The target is an HPr domain-containing protein from Mageeibacillus indolicus.

Target sequence: MKIGKILFKSTTDIVNFVHIVNRYPYRIDLVSGNYRVDGKSIMGIFSLPLSTAVQFEIYADDCTDLTQALQPFVVA

Starting minibinder sequence: STALVEVLISKKGTVFFKTLAKEPLRLVIRAKPEGDRYKITFRDLQRRAEYIDVEDQGETKRYPVINGVAVFTVKDSGYPYTGVTIRLHLKN

Computed backbone of the complex, before any changes:
């Protein structure tokens, strides 16, 4: 399982993120406080607070292609 | 004072939005698909907004709110949903 943190600066970032993630086969969850949402669900992600960094969890042993594609959103 | 409104628009023009404000807002936001753009009708039912800044895929434009209404267009993202950020500038 690969873990990292991302920040959505706007709803446009959410749209771009979901488009990227849906091109890959891996399961990905986003976690923000008490909320856990499917990283491939735009309406799920839209429900999250935008001003706060969220944690992603990718359930795969090798997901380097996806983590590289997510770099524009990564904050730590 | 300002308030932030985050908007999602579907291909058919269905609008989902949420407000990021300390004060209650009563807004109606409608979208109509028009080619490669959406025509947005923004209505502030409380007539508190003087103008809005609309961010559309990295570009920001300012619109006056006249009698509680602003009408503008935003670009279709090409994805199933289009994201728009609206910043309201409210009267004191």

All structures and binding effects described here were computed, and none was measured.

## Candidate 1

The swap Phe16→Lys replaced a ring on the binder's second strand that lay against target Met43. Given this swap, the binder was predicted to bind the target worse. Lysine still reached Met43, and binder Tyr81 gained contact with it, but a charged side chain was probably a poorer partner for the nonpolar methionine.

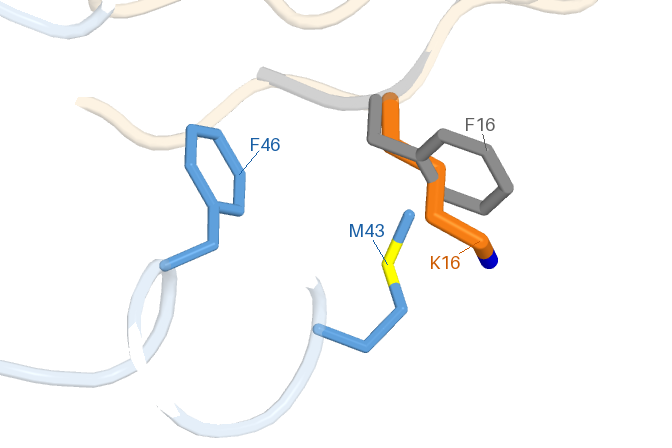
Phe16→Lys beside target Met43 and Phe46, with the old side chain in gray, the new one in orange and target residues in blue. Each close-up shows one of several predicted models, with close polar atoms joined by dashes; the discussion ignores those that don't recur across predictions.

## Candidate 2

Tyr79→Leu changed a binder loop residue resting on Val15 and His19 of a target helix. Against the running best, modelled binding was stronger, and the swap was carried forward. Leucine kept both contacts, so the gain may have come from a smaller, wholly nonpolar side chain fitting the same surface more comfortably.

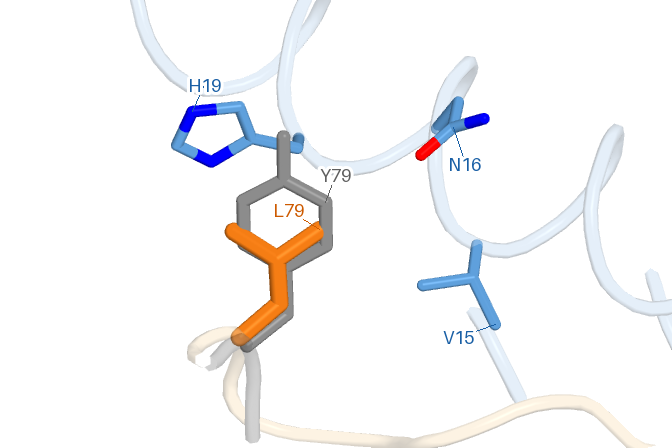
Tyr79→Leu with target Val15, Asn16 and His19.

## Candidate 3

Thr19→Ile altered a position on the binder's second strand that had no lasting contact with the target. Predicted binding stayed about level, and the swap was not kept. Isoleucine did not engage the target either, which likely explained the indifference.

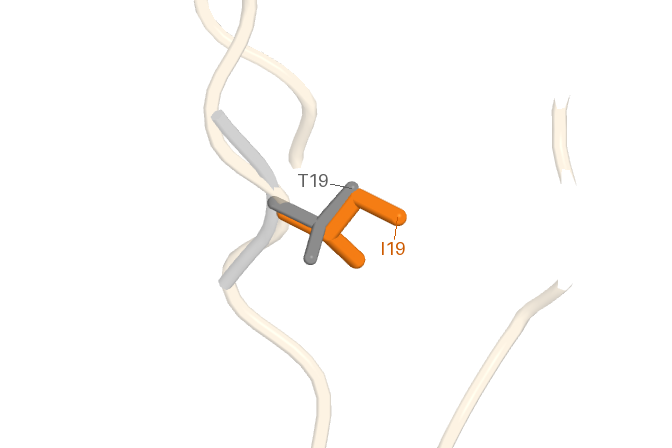
Thr19→Ile, with no target residue near enough to draw.

## Candidate 4

Lys18→Tyr was paired with Leu79→Ala. Binder Lys18 had hydrogen-bonded to the backbone of target Phe46 and Leu48 and leaned on Phe46 and Leu50, while Leu79 covered target Val15 and His19. The variant's computed affinity decreased sharply, and both swaps were discarded. No reliable binding pose emerged. Losing the lysine's amino group, shortening the leucine, or both could have been responsible.

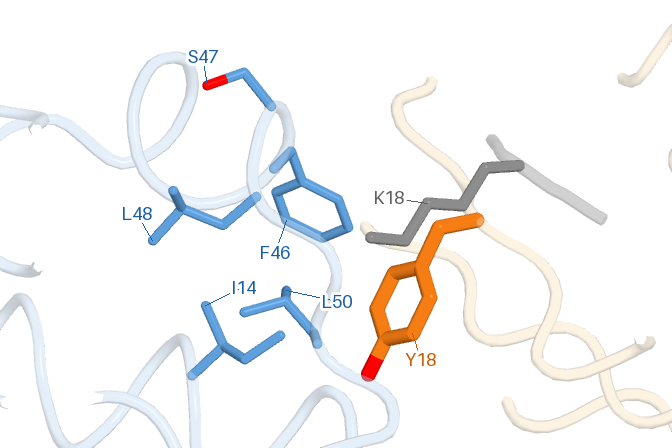
Lys18→Tyr with target Ile14, Phe46, Ser47, Leu48 and Leu50.

## Candidate 5

Glu6→Ala was combined with Asp53→Glu. On the binder's first strand, Glu6 had hydrogen-bonded to target Thr11, including its backbone, and touched Leu50; Asp53, on the fifth strand, made no persistent contact. With these swaps, the binder was expected to bind far better, and it became the running best.

Ala6 lay against target Phe46, while Glu53 remained out of contact. On the binder's eighth strand, the Val84 backbone now hydrogen-bonded to target Thr11, Thr85 bonded to the Thr11 backbone, and Tyr81 reached Met43. Removing a charge from beside nonpolar residues may have let this strand take over at Thr11, although neither swap was tested alone.

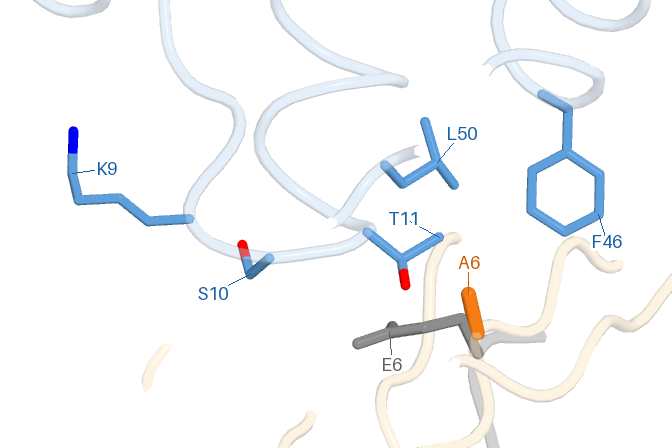
Glu6→Ala with target Lys9, Ser10, Thr11, Phe46 and Leu50.

## Candidate 6

Lys18→Leu came with Glu55→Asp. Binder Lys18 had touched target Phe46 and hydrogen-bonded to the backbone of Phe46, Ser47 and Leu48, whereas Glu55, on the fifth strand, only grazed target Ser10. Relative to the running best, predicted binding was much weaker, and the pair was rejected.

Leu18 retained the Phe46 contact without the hydrogen bonds, Asp55 still grazed Ser10, and binder Tyr81 lost target Met43. Lysine's amino group suits the exposed backbone carbonyls at a helix end, so its removal was a plausible cause, though Asp55 may have contributed.

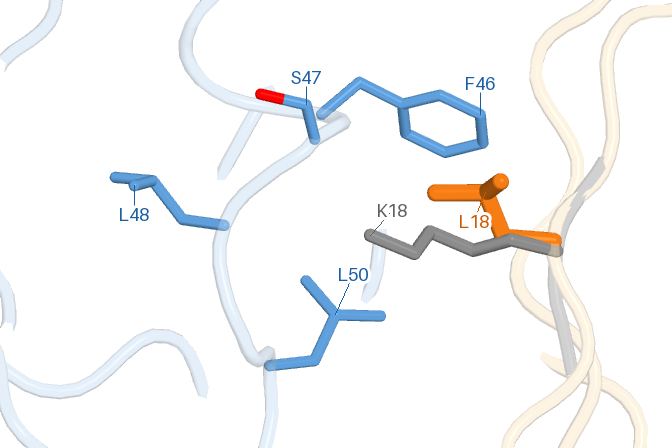
Lys18→Leu with target Phe46, Ser47, Leu48 and Leu50.

## Candidate 7

Ala6→Pro replaced the binder methyl group that met target Phe46. Computed binding held roughly steady, and alanine was retained. Proline touched both Phe46 and Leu50 of the target, suggesting that another uncharged side chain was acceptable here but that the extra contact added little.

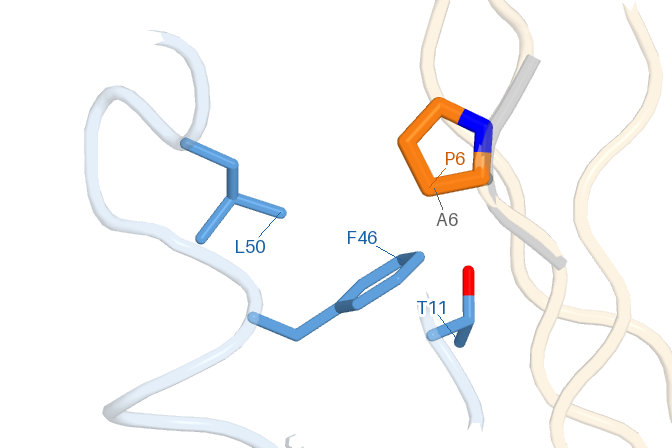
Ala6→Pro with target Thr11, Phe46 and Leu50.

## Candidate 8

Glu55→His and Gln57→Phe were introduced together. Binder Glu55 had skimmed target Ser10, and Gln57, in the following loop, had skimmed target Thr12. The variant's predicted affinity fell steeply, and it was set aside. The complex could not be modelled with confidence. Rings may have been awkward beside these small polar residues, but such faint original contacts did not explain so large a loss.

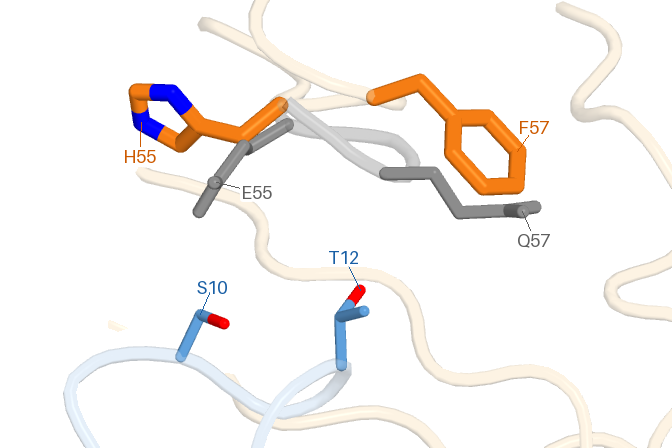
Glu55→His and Gln57→Phe, laid onto the earlier design's pose, with target Ser10 and Thr12.

## Candidate 9

Phe16→Trp enlarged the binder ring facing target Met43. With this swap, the binder was predicted to bind about as well as before, so Phe16 stayed. Tryptophan preserved the Met43 contact. Together with the lysine result, this suggested that nonpolar character mattered more here than ring size.

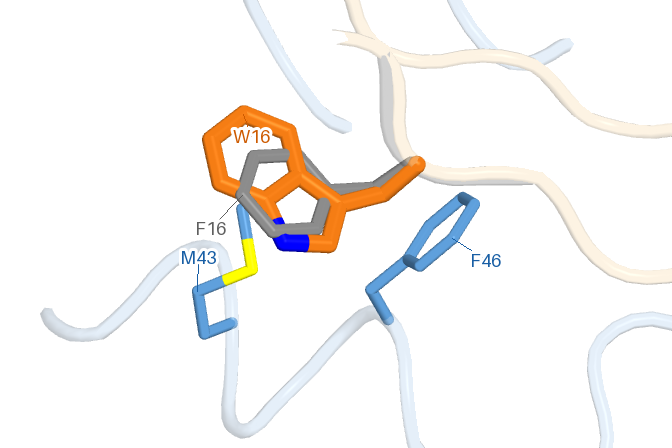
Phe16→Trp with target Met43 and Phe46.

## Candidate 10

Val7→Gln and Phe17→Trp changed the binder's first and second strands. Both original residues had only brushed target Phe46, and Val7 also brushed Thr11. Compared with the running best, modelled binding was weaker, and neither swap was adopted. The same marginal contacts persisted and offered no explanation; a disturbance of the binder's own packing was one possibility.

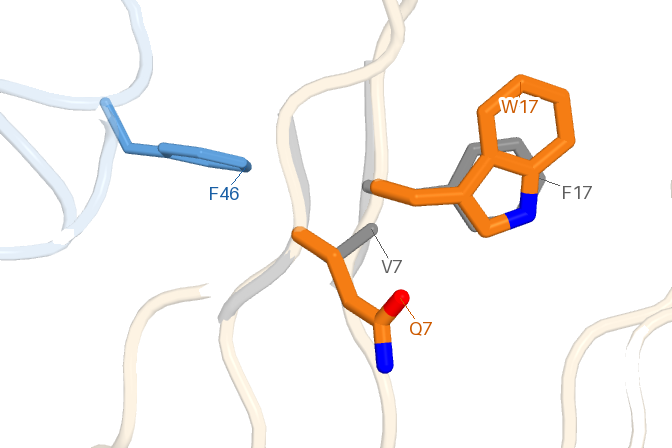
Val7→Gln and Phe17→Trp with target Phe46.

## Candidate 11

Leu8→Tyr was accompanied by Glu55→Asp. Leu8, on the binder's first strand, had nestled against target Thr11, Ile42 and Phe46, while Glu55 lay at the fringe near target Ser10. Predicted binding dropped greatly, and the running best was unchanged. No dependable pose was found. A longer, hydroxyl-bearing ring may have crowded the largely nonpolar site, but Asp55, also present in candidate 6, could not be excluded as a cause.

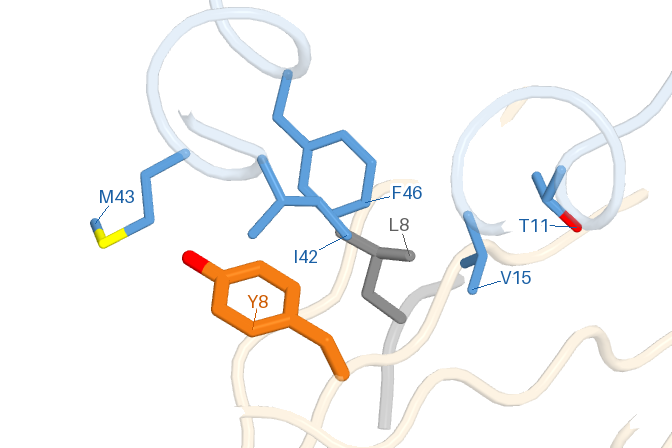
Leu8→Tyr with target Thr11, Val15, Ile42, Met43 and Phe46.

## Candidate 12

Thr85→Ala changed an eighth-strand binder residue that hydrogen-bonded to target Thr11, including its backbone. The variant's computed affinity decreased markedly, so threonine was kept. Alanine made no stable contact, and binder Tyr81 lost target Met43. Since this swap was made alone, it pointed to the threonine, probably through its hydroxyl, as an anchor for the strand.

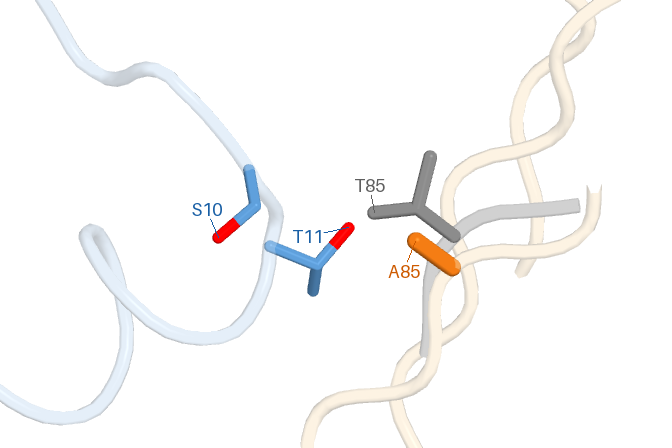
Thr85→Ala with target Ser10 and Thr11.

## Candidate 13

Val28→Lys placed a charge on the binder's third strand, where valine had no regular contact with the target. The binder was expected to bind essentially no differently, and the swap was not taken up. Lysine also stayed clear of the target, presumably too distant for its charge to matter.

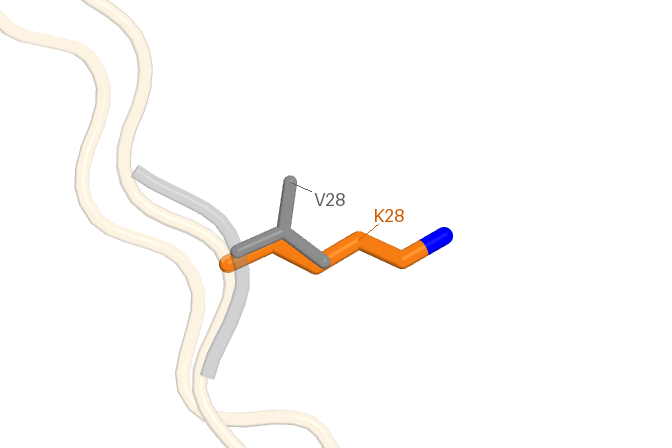
Val28→Lys, with no target residue within drawing range.

## Candidate 14

Phe17→Lys was joined by Val84→Met. Binder Phe17 had lightly touched target Phe46, and Val84 had hydrogen-bonded through its backbone to target Thr11. Against the running best, predicted binding was weaker, and both were left behind.

Both contacts survived, and binder Glu55 gained a hydrogen bond to target Thr12, so the contacts did not account for the decline. As in candidate 10, Phe17 had been replaced, hinting at a structural role, but it was never changed alone.

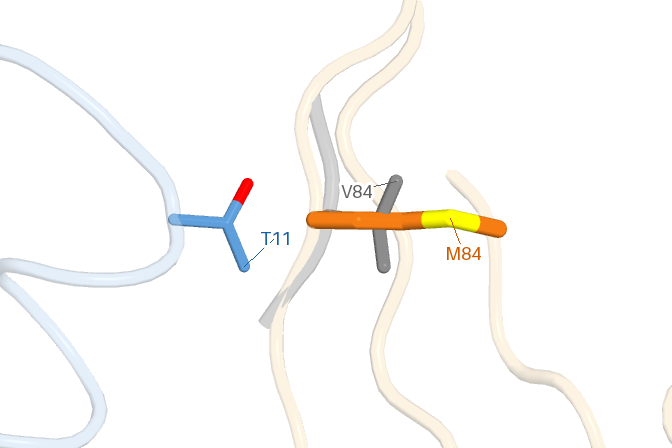
Val84→Met with target Thr11.

## Candidate 15

Ala6→Trp and Phe16→Ile altered binder residues that touched target Phe46 and Met43, respectively. Modelled binding remained about level, and the running best stood.

Trp6 spread across target Phe8, Lys9, Ser10, Thr11, Ile14, Phe46 and Leu50. Ile16 met target Met43 and Phe46, and binder Glu55 hydrogen-bonded to target Thr12. Both positions apparently tolerated quite different nonpolar shapes, although one swap could have offset the other.

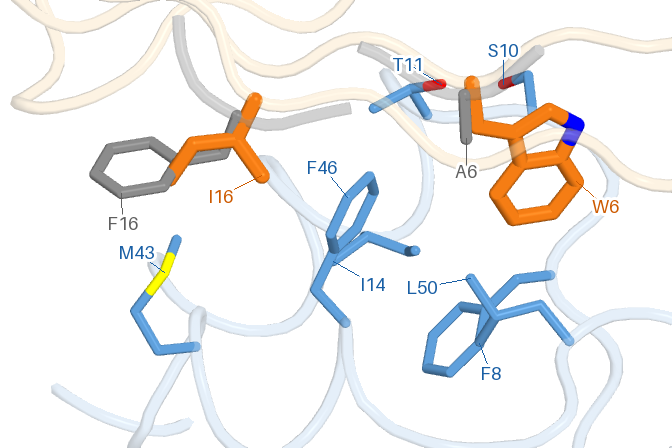
Ala6→Trp and Phe16→Ile with target Phe8, Ser10, Thr11, Ile14, Met43, Phe46 and Leu50.

## Candidate 16

Ala49→Thr modified a binder loop residue with no sustained target contact. The variant's predicted affinity was roughly maintained, and alanine remained. Threonine likewise formed no lasting contact, so its hydroxyl probably had nothing to offer the interface.

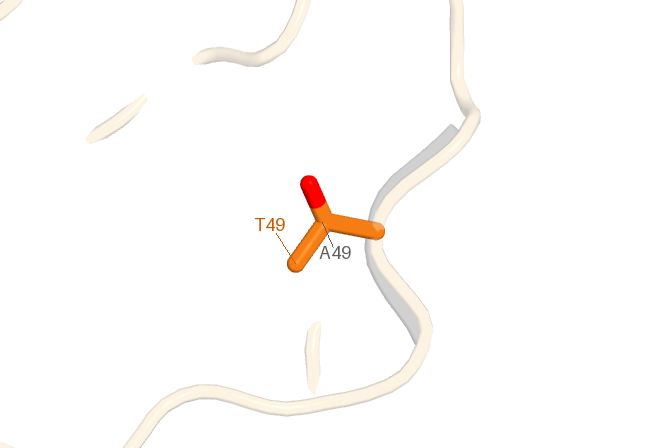
Ala49→Thr, with no target residue close enough to show.

## Final design and target preferences

The best design overall was candidate 5, carrying Glu6→Ala, Asp53→Glu and Tyr79→Leu. It was predicted to bind far better than the starting minibinder, with a confidently modelled interface.

Final sequence: STALVAVLISKKGTVFFKTLAKEPLRLVIRAKPEGDRYKITFRDLQRRAEYIEVEDQGETKRYPVINGVAVFTVKDSGLPYTGVTIRLHLKN

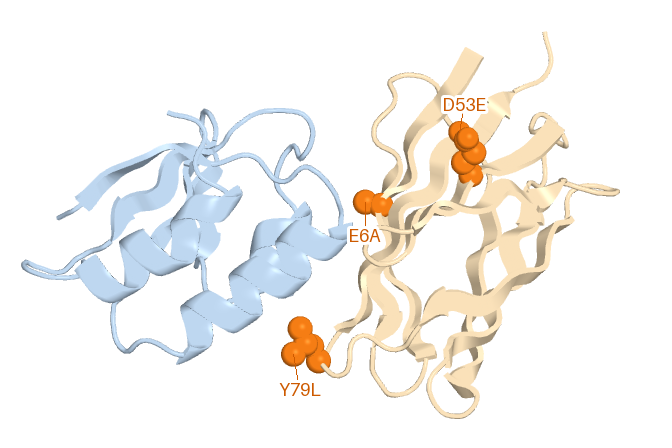
The whole final complex, with the target in pale blue, the binder in pale orange and side chains that differ from the start as orange spheres.

The predictions favored nonpolar coverage of the target's helices. Binder Leu8 met target Thr11, Ile42 and Phe46, Tyr81 met Ile42 and Met43, and Leu20 reached Leu50 in the neighboring loop. Leucine was preferred to tyrosine at binder position 79, over target Val15 and His19. Position 16 suited a large nonpolar side chain against target Met43, and position 6 accepted uncharged residues of varied size beside target Phe46.

Polar anchors complemented this packing. Binder Thr85 and the Val84 backbone held target Thr11, while binder Lys18 bonded to the backbone of target Phe46, Ser47 and Leu48. The case for keeping Thr85 was the clearest, as Lys18 was changed only in pairs.

The predictions argued against lysine at binder position 16 and alanine at 85. Less directly, they discouraged glutamate at 6, tyrosine at 8, alanine at 79, and replacing Phe17, Lys18 or Glu55. Single swaps away from the interface brought no predicted gain, and additional contacts did not by themselves make a better design.